Interviewer: The target is an RES domain-containing protein from Hyphomicrobiales: MIIWRISDHATLNGRGGEIASGRWNHSGTRIVYCTDHPSTAMLEILVNIDAEDLPDSYQLLEIEIPDTLAPVSPDLPDGWRDDQQLSRDAFERFCEAAESPIMTAPSVVMPHAFNHLINPRHPDAGSITIKNALRHPLDPRFLG

The starting minibinder is: MRFTKKERKEILKEAKELWDAFTDELGESMTLEDIEDIKEFFKEKFNLDEDELEDFANYVRLFS

This is the structural model for those sequences.
């Protein structure tokens, strides 16, 4: 299965996620935020970064999950989209259960799109590989 | 804006590089207190207020 990430680092160590809480992680928790499609990854950047801060180019990572690894869908309580504590708790429980290195969760940004969230500390996370890293200019219409 | 587009890009680039250096140095022993100390260091080094610190930390998270 191919998943996607926009990142300046061609690594899957999840150390960038430790600096601050995101929708699925508490500060200090290693996590790699990936998506089902490059467009979903771009949407996540565009909704989280003011236009003045957008870079002139971005690095798109093509990531392969071996067919032997099955993603896990979390049990998400009602109202989770409006309460990030619920989504953060869901990823924490997923990490503790250690059933899979990958949790697949709905995107709150785009209907029918998904986040693929990697626990880099999982024993099987090392079998997940970066197949390609492509630097591409950001379309100037996003820069305003 | 307190910073120009050029200034913000330079700060973000340096913050990402410093974050990488801190995580490499601290390795598996990095604590939540270490993370907060690093963020206070960024705040002082780049003369940020609390809202700006939160924005820059989020940017580092997204691209690192």
């Amino acid at each position: 299965m191919i998943i996607w990430r926009i990142s300046d680092h061609a690594t899957l160590n999840g150390r960038g996620g430790e600096i601050a809480s995101g929708r699925w992680n508490h500060s200090g928790t290693r996590i790699v935020y990936c998506t089902d499609h490059p467009s979903t990854a771009m949407l996540e950047i565009l909704v989280n970064i003011d236009a003045e801060d957008l870079p002139d180019s971005y690095q798109l990572l093509e990531i392969e999950i071996p067919d032997t690894l099955a993603p896990v869908s979390p049990d998400l309580p009602d109202g989770w989209r409006d309460d990030q504590q619920l989504s953060r708790d869901a990823f924490e429980r997923f990490c503790e259960a250690a059933e899979s290195p990958i949790m697949t969760a709905p995107s709150v940004v785009m209907p029918h799109a998904f986040n693929h969230l990697i626990n880099p500390r999982h024993p099987d996370a090392g079998s997940i590989t970066i197949k390609n890293a492509l630097r591409h200019p950001l379309d100037p219409r996003f820069l305003g | 804006m307190r910073f120009t587009k050029k200034e913000r890009k330079e700060i973000l680039k340096e913050a990402k590089e410093l974050w990488d250096a801190f995580t490499d140095e601290l390795g598996e022993s990095m604590t939540l207190e270490d993370i907060e100390d690093i963020k206070e260091f960024f705040k002082e080094k780049f003369n940020l207020d609390e809202d700006e610190l939160e924005d820059f930390a989020n940017y580092v998270r997204l691209f690192s």

Designer: All structures and outcomes here come from computation, with no experimental measurement.

Interviewer: Take binder tyrosine 59 to isoleucine. The tyrosine rests against target Ile49 and Asp53 and hydrogen-bonds to the Asp53 backbone. Does the variant gain or lose affinity?

Designer: It gains a great deal of predicted affinity and becomes the working design. Ile59 touches both residues without the hydrogen bond, suggesting that a compact hydrophobic side chain suits this spot better.

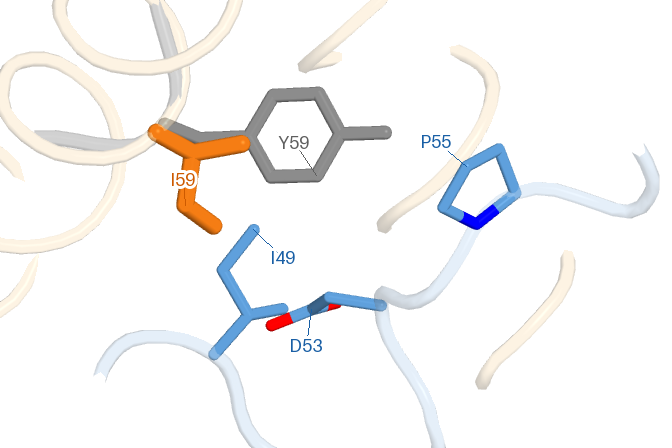
Tyrosine 59 to isoleucine, with the old side chain gray, the new one orange, and target Ile49, Asp53 and Pro55 blue. The close-ups each come from a single predicted structure, whose polar contacts are dashed; a bond that most other predictions lack is treated as absent in the text.

Interviewer: Consider tryptophan 19 to asparagine with glutamate 28 to tryptophan. Binder Trp19 lies against target Glu18 and Ile19, while binder Glu28 forms salt bridges with target Arg30 and Arg121. Is affinity lost or gained?

Designer: Predicted affinity falls sharply, so neither mutation stays. The binder cannot be placed reliably. Removing a large ring and a paired charge could each contribute.

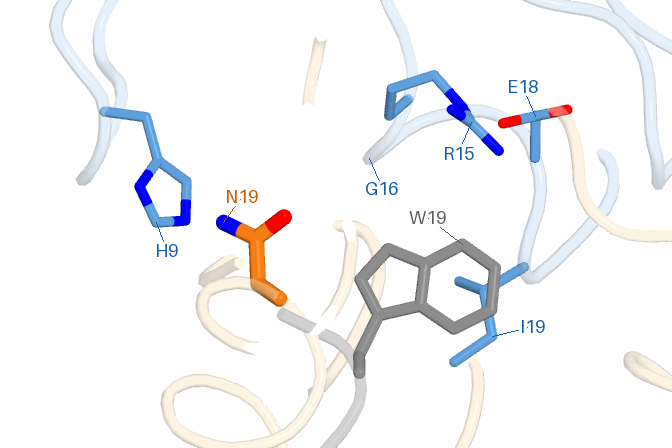
Tryptophan 19 to asparagine, overlaid on the earlier pose, near target Arg15, Glu18 and Ile19.

Interviewer: Binder Gly27 hydrogen-bonds through its backbone to target Arg15. Binder Phe63 nestles among target Ile6, Asp8, Ile45, Ile49 and Pro55, its backbone bonding to Ser7 and Asp8. Does glycine 27 to aspartate with phenylalanine 63 to leucine improve binding?

Designer: No, predicted binding worsens, and both are dropped. Asp27 keeps its bond, but Leu63 retains only the target Asp8 bond and contact with Ile49 and Pro55. Leucine probably underfills the pocket, though its effect isn't isolated.

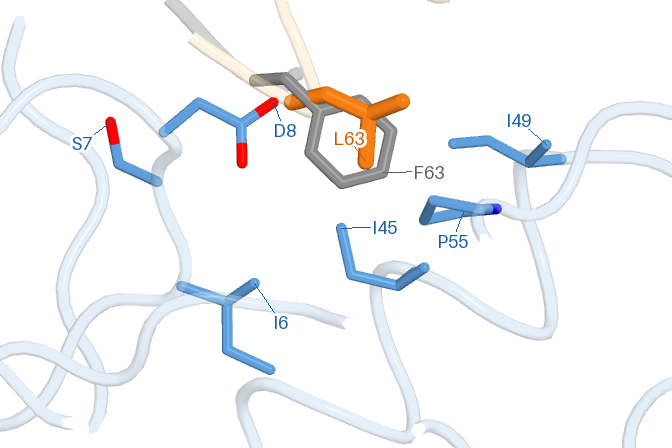
Phenylalanine 63 to leucine among target Ile6, Ile45, Ile49 and Pro55.

Interviewer: Binder Ser29 sits in a loop without lasting target contact. With serine 29 to glycine, does the binder become less sticky?

Designer: No, it is predicted to be about equally sticky, and serine stays. Glycine doesn't engage the target either. Binder Glu28 loses its bridge to target Arg121, apparently at little cost.

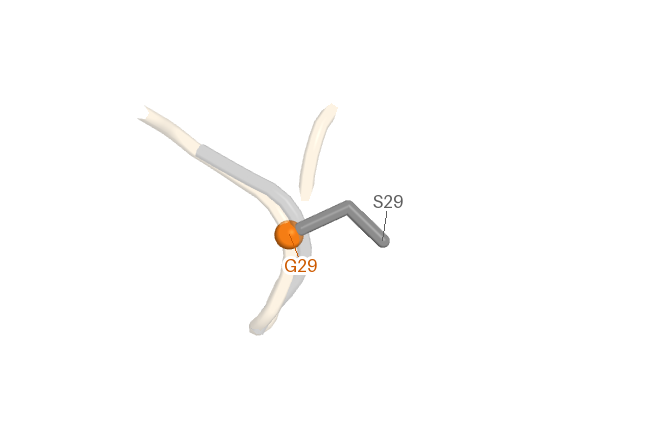
Serine 29 to glycine, with no target residue close enough to draw.

Interviewer: Binder Glu28 pairs with target Arg30 and Arg121, and binder Ile59 touches target Ile49 and Asp53. Is glutamate 28 to tyrosine with isoleucine 59 to valine an improvement?

Designer: No, a large predicted regression, so both are discarded. Tyr28 leans on target Arg30 with no salt bridges, and the shorter Val59 no longer reaches target Ile49. Either loss could matter.

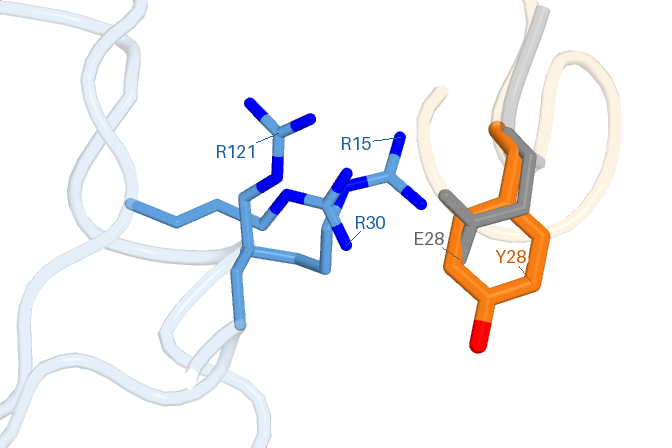
Glutamate 28 to tyrosine near target Arg15, Arg30 and Arg121.

Interviewer: Binder Asn58 only grazes target Ala20, Ser21 and Asn48, as binder Ser64 does target Arg5, Ser7, His9 and Gly16. Following asparagine 58 to serine and serine 64 to glutamine, how does binding compare?

Designer: It is modelled as worse than in the working design, which stands. Ser58 just brushes target Ala20. Gln64 hydrogen-bonds to target Ser7 and His9 and touches Gly16. Packing lost elsewhere, on target Glu18 and Ile19, may outweigh those gains.

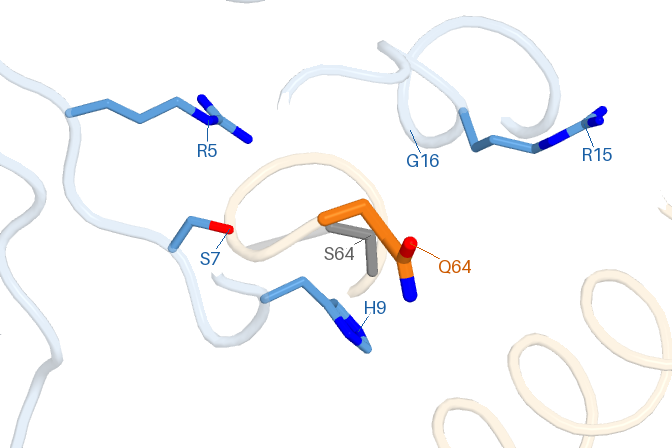
Serine 64 to glutamine near target Ser7, His9 and Gly16.

Interviewer: Binder Gly27 makes its backbone bond to target Arg15, and binder Ala57 touches target Ile19. Tell me whether glycine 27 to glutamate with alanine 57 to tryptophan gains or loses affinity.

Designer: Neither; predicted affinity is essentially unchanged, and the pair isn't kept. Both positions preserve their contacts. New loop contacts with target Arg15 may offset losses elsewhere, including the bridge from binder Lys16 to target Asp8.

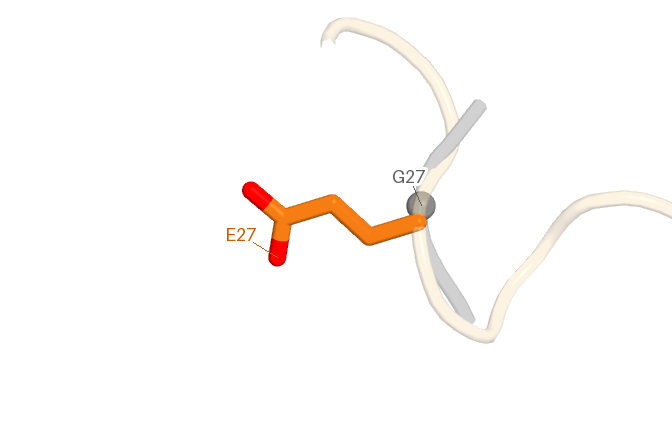
Glycine 27 to glutamate, with the old binder overlaid on the new pose and no target residue close enough to draw.

Interviewer: Binder Arg8 forms salt bridges with target Glu52 and Asp53, and binder Met30 lies against target Glu18. Does arginine 8 to tryptophan with methionine 30 to serine lose or gain affinity?

Designer: It loses predicted affinity and is set aside. Trp8 hydrogen-bonds to target Asp53, and Ser30 to target Arg15 and Glu18. These bonds may not repay the lost charge pairing, and binder Ile59 also leaves target Ile49.

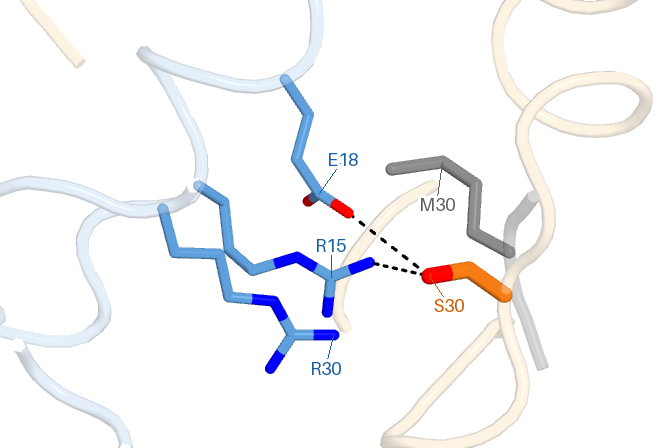
Methionine 30 to serine near target Arg15, Glu18 and Arg30.

Interviewer: Binder Lys16 pairs with target Asp8, and binder Arg61 rests on target Ala20 and Gly22. Does lysine 16 to methionine with arginine 61 to methionine improve binding?

Designer: No, computed binding worsens, so neither stays. Met61 adds contact with target Gly16 and Ser21, but Met16 only skims target Asp8 and His9. Binder Arg8 also loses its bridge to target Glu52. Weaker charge pairing is one plausible cause.

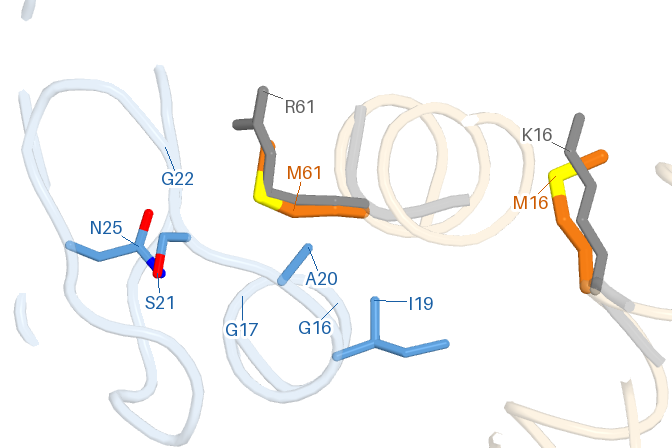
Arginine 61 to methionine and lysine 16 to methionine, with target Gly16, Ala20, Ser21 and Gly22.

Interviewer: Binder Thr23, in the first helix, touches target Arg15. With threonine 23 to lysine, does the binder become less sticky?

Designer: Yes, less sticky in the prediction, and the working design stands. Lys23 touches target Arg15 and Gly16, but the binder loses contacts with target Glu18, Ile19 and Arg121. A positive charge beside that arginine may be unfavorable.

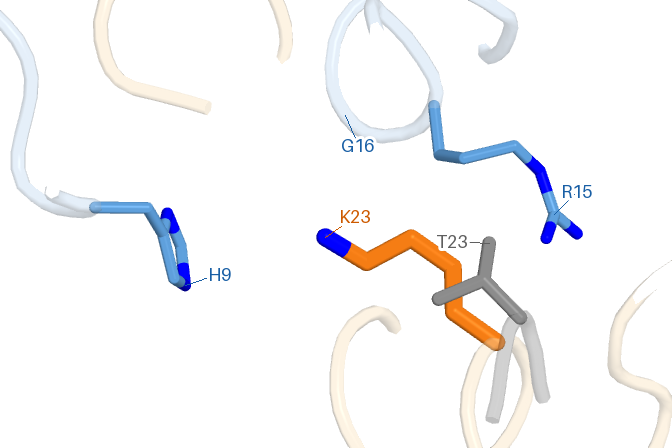
Threonine 23 to lysine near target His9, Arg15 and Gly16.

Interviewer: Now pair threonine 23 to lysine with serine 64 to aspartate. The threonine touches target Arg15, while the terminal serine hardly engages the target. Is this variant an improvement?

Designer: Yes, a predicted improvement, and both mutations enter the working design. Lys23 touches target Arg15. Asp64 bonds through its backbone to target Ser7, rests on Gly16 and hydrogen-bonds to that glycine's backbone. Since lysine alone fares worse, the credit goes to aspartate, which probably anchors the binder's tail.

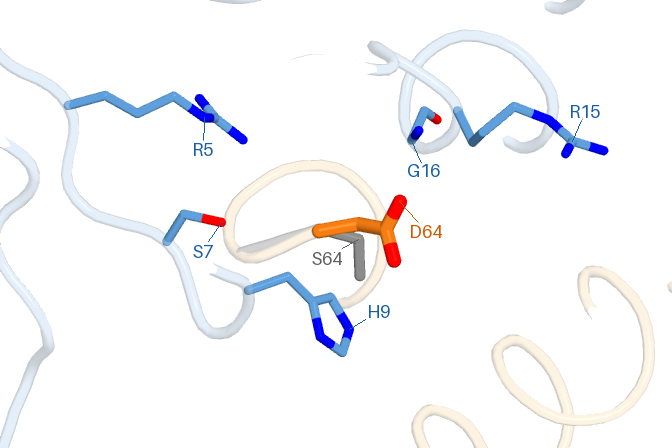
Serine 64 to aspartate near target Arg5, Ser7, Arg15 and Gly16.

Interviewer: Binder Lys5 lies against target Glu52. Following lysine 5 to arginine, how does the binder compare with the working design?

Designer: It is expected to bind comparably, so lysine stays. Arginine preserves the charge and the contact, which likely explains the tie.

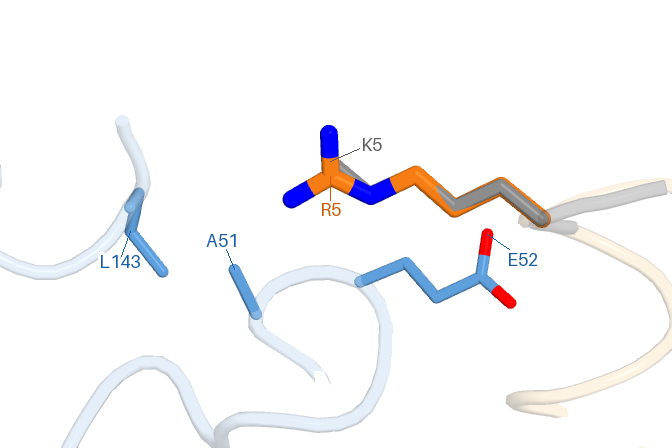
Lysine 5 to arginine near target Ala51, Glu52 and Leu143.

Interviewer: Binder Trp19 now covers target Arg15, Glu18 and Ile19, while binder Leu26 has no stable target partner. Does tryptophan 19 to phenylalanine with leucine 26 to tyrosine gain or lose affinity?

Designer: Neither, by prediction, and the variant isn't adopted. Phe19 still reaches target Arg15 and Ile19, and Tyr26 finds no lasting partner. A smaller aromatic ring seems sufficient at position 19.

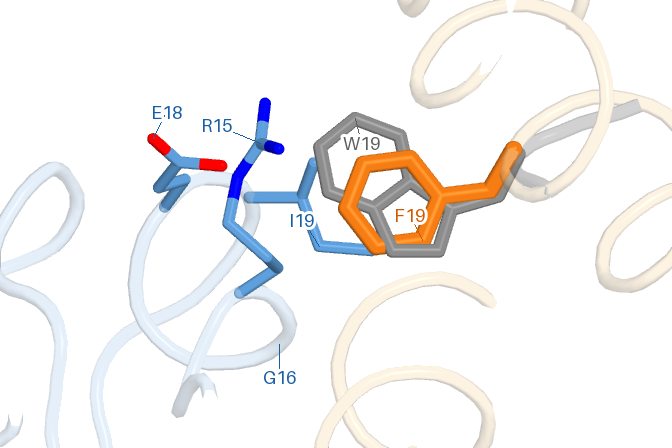
Tryptophan 19 to phenylalanine near target Arg15, Glu18 and Ile19.

Interviewer: Take leucine 26 to tyrosine with phenylalanine 42 to tryptophan. Of the old residues, only the phenylalanine steadily touches the target, at Ile19. Is affinity lost or gained?

Designer: Neither gain nor loss is predicted, so the working design stands. Trp42 also meets target Ile19, and Tyr26 remains unengaged. This second-helix site apparently accommodates either ring.

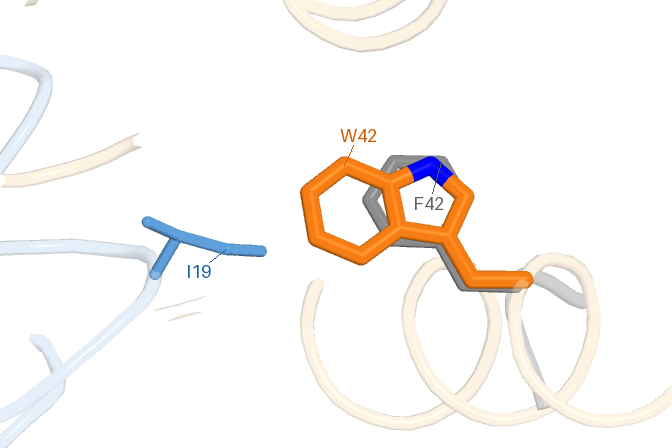
Phenylalanine 42 to tryptophan beside target Ile19.

Interviewer: Binder Trp19 covers target Arg15, Glu18 and Ile19. Binder Lys39 touches target Ile19 and hydrogen-bonds to its backbone and to Ser27. Does tryptophan 19 to methionine with lysine 39 to histidine improve binding?

Designer: No, predicted binding is much worse, and both are dropped. Met19 touches only target Ile19, and His39 keeps only the backbone bond. Thinner packing around this target helix is a likely cause, though neither mutation can be singled out.

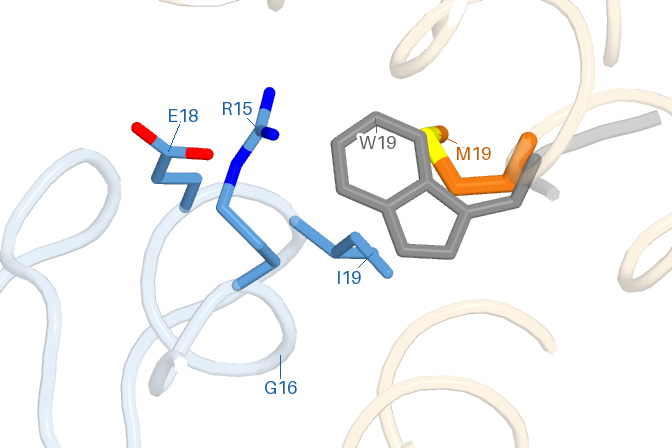
Tryptophan 19 to methionine near target Arg15, Glu18 and Ile19.

Interviewer: Binder Phe42 touches target Ile19. Binder Arg61 lies along target Gly16, Ala20, Ser21 and Gly22, bonding to the Ser21 backbone. With phenylalanine 42 to lysine and arginine 61 to tyrosine, is the binder less sticky?

Designer: Yes, far less sticky in the prediction, so neither is kept. No dependable bound arrangement emerges, so contacts can't explain it. A charge beside target Ile19, or a rigid ring against the neighboring loop, might fit poorly.

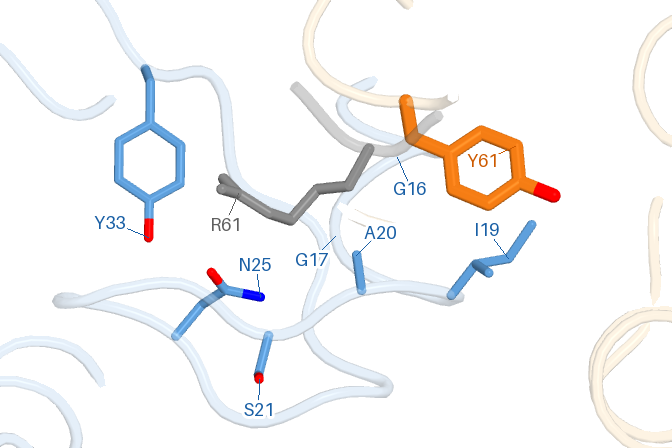
Arginine 61 to tyrosine with target Gly16, Ile19, Ala20 and Ser21.

Interviewer: Binder Asp64 hydrogen-bonds to target Ser7 and Gly16. Does aspartate 64 to histidine represent an improvement?

Designer: No, a large predicted regression. His64 still touches target Gly16, but bonds to Arg5 and His9 instead. This suggests that the site prefers a short acidic side chain able to accept a hydrogen bond from the Gly16 backbone.

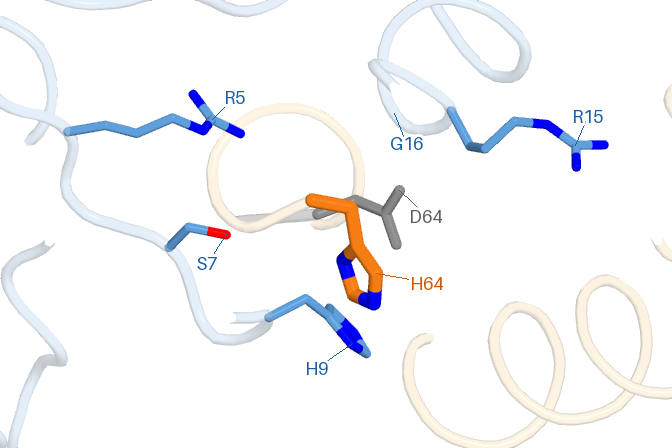
Aspartate 64 to histidine near target Arg5, Ser7, His9 and Gly16.

Interviewer: Which design comes out best overall?

Designer: The one carrying tyrosine 59 to isoleucine, threonine 23 to lysine and serine 64 to aspartate, predicted to bind far better than the start: MRFTKKERKEILKEAKELWDAFKDELGESMTLEDIEDIKEFFKEKFNLDEDELEDFANIVRLFD

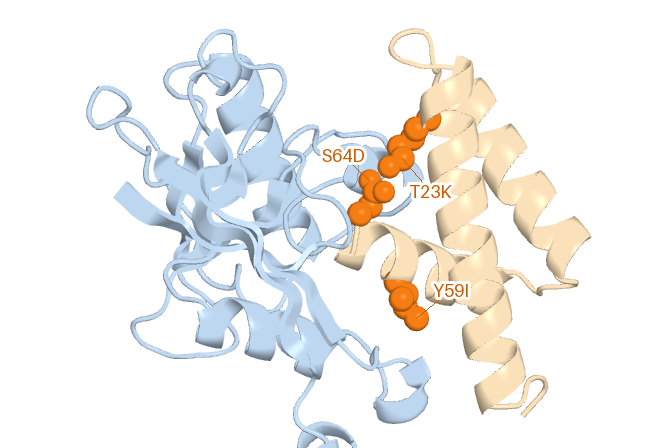
The final complex, with the target pale blue, the binder pale orange and side chains that differ from the start as orange spheres.

Interviewer: What does this target want from a binder?

Designer: The predictions most clearly favor isoleucine at binder position 59, against target Ile49, and aspartate at 64, bonded to target Ser7 and Gly16.

Paired mutations give less certain guidance. They favor phenylalanine at binder position 63 for the hydrophobic pocket, aromatic rings at 19 and 42 with lysine at 39 around target Ile19, and arginine at 61 along the adjoining loop. They also suggest matching charges: binder Arg8 with target Glu52 and Asp53, and binder Glu28 with target Arg30.

The predictions argue against histidine at 64 and lysine at 23 on its own, and more tentatively against shrinking binder Ile59 or Phe63, giving up the aromatic rings, or removing those charges. Added hydrogen bonds don't ensure better predicted binding when packing or salt bridges are lost in exchange.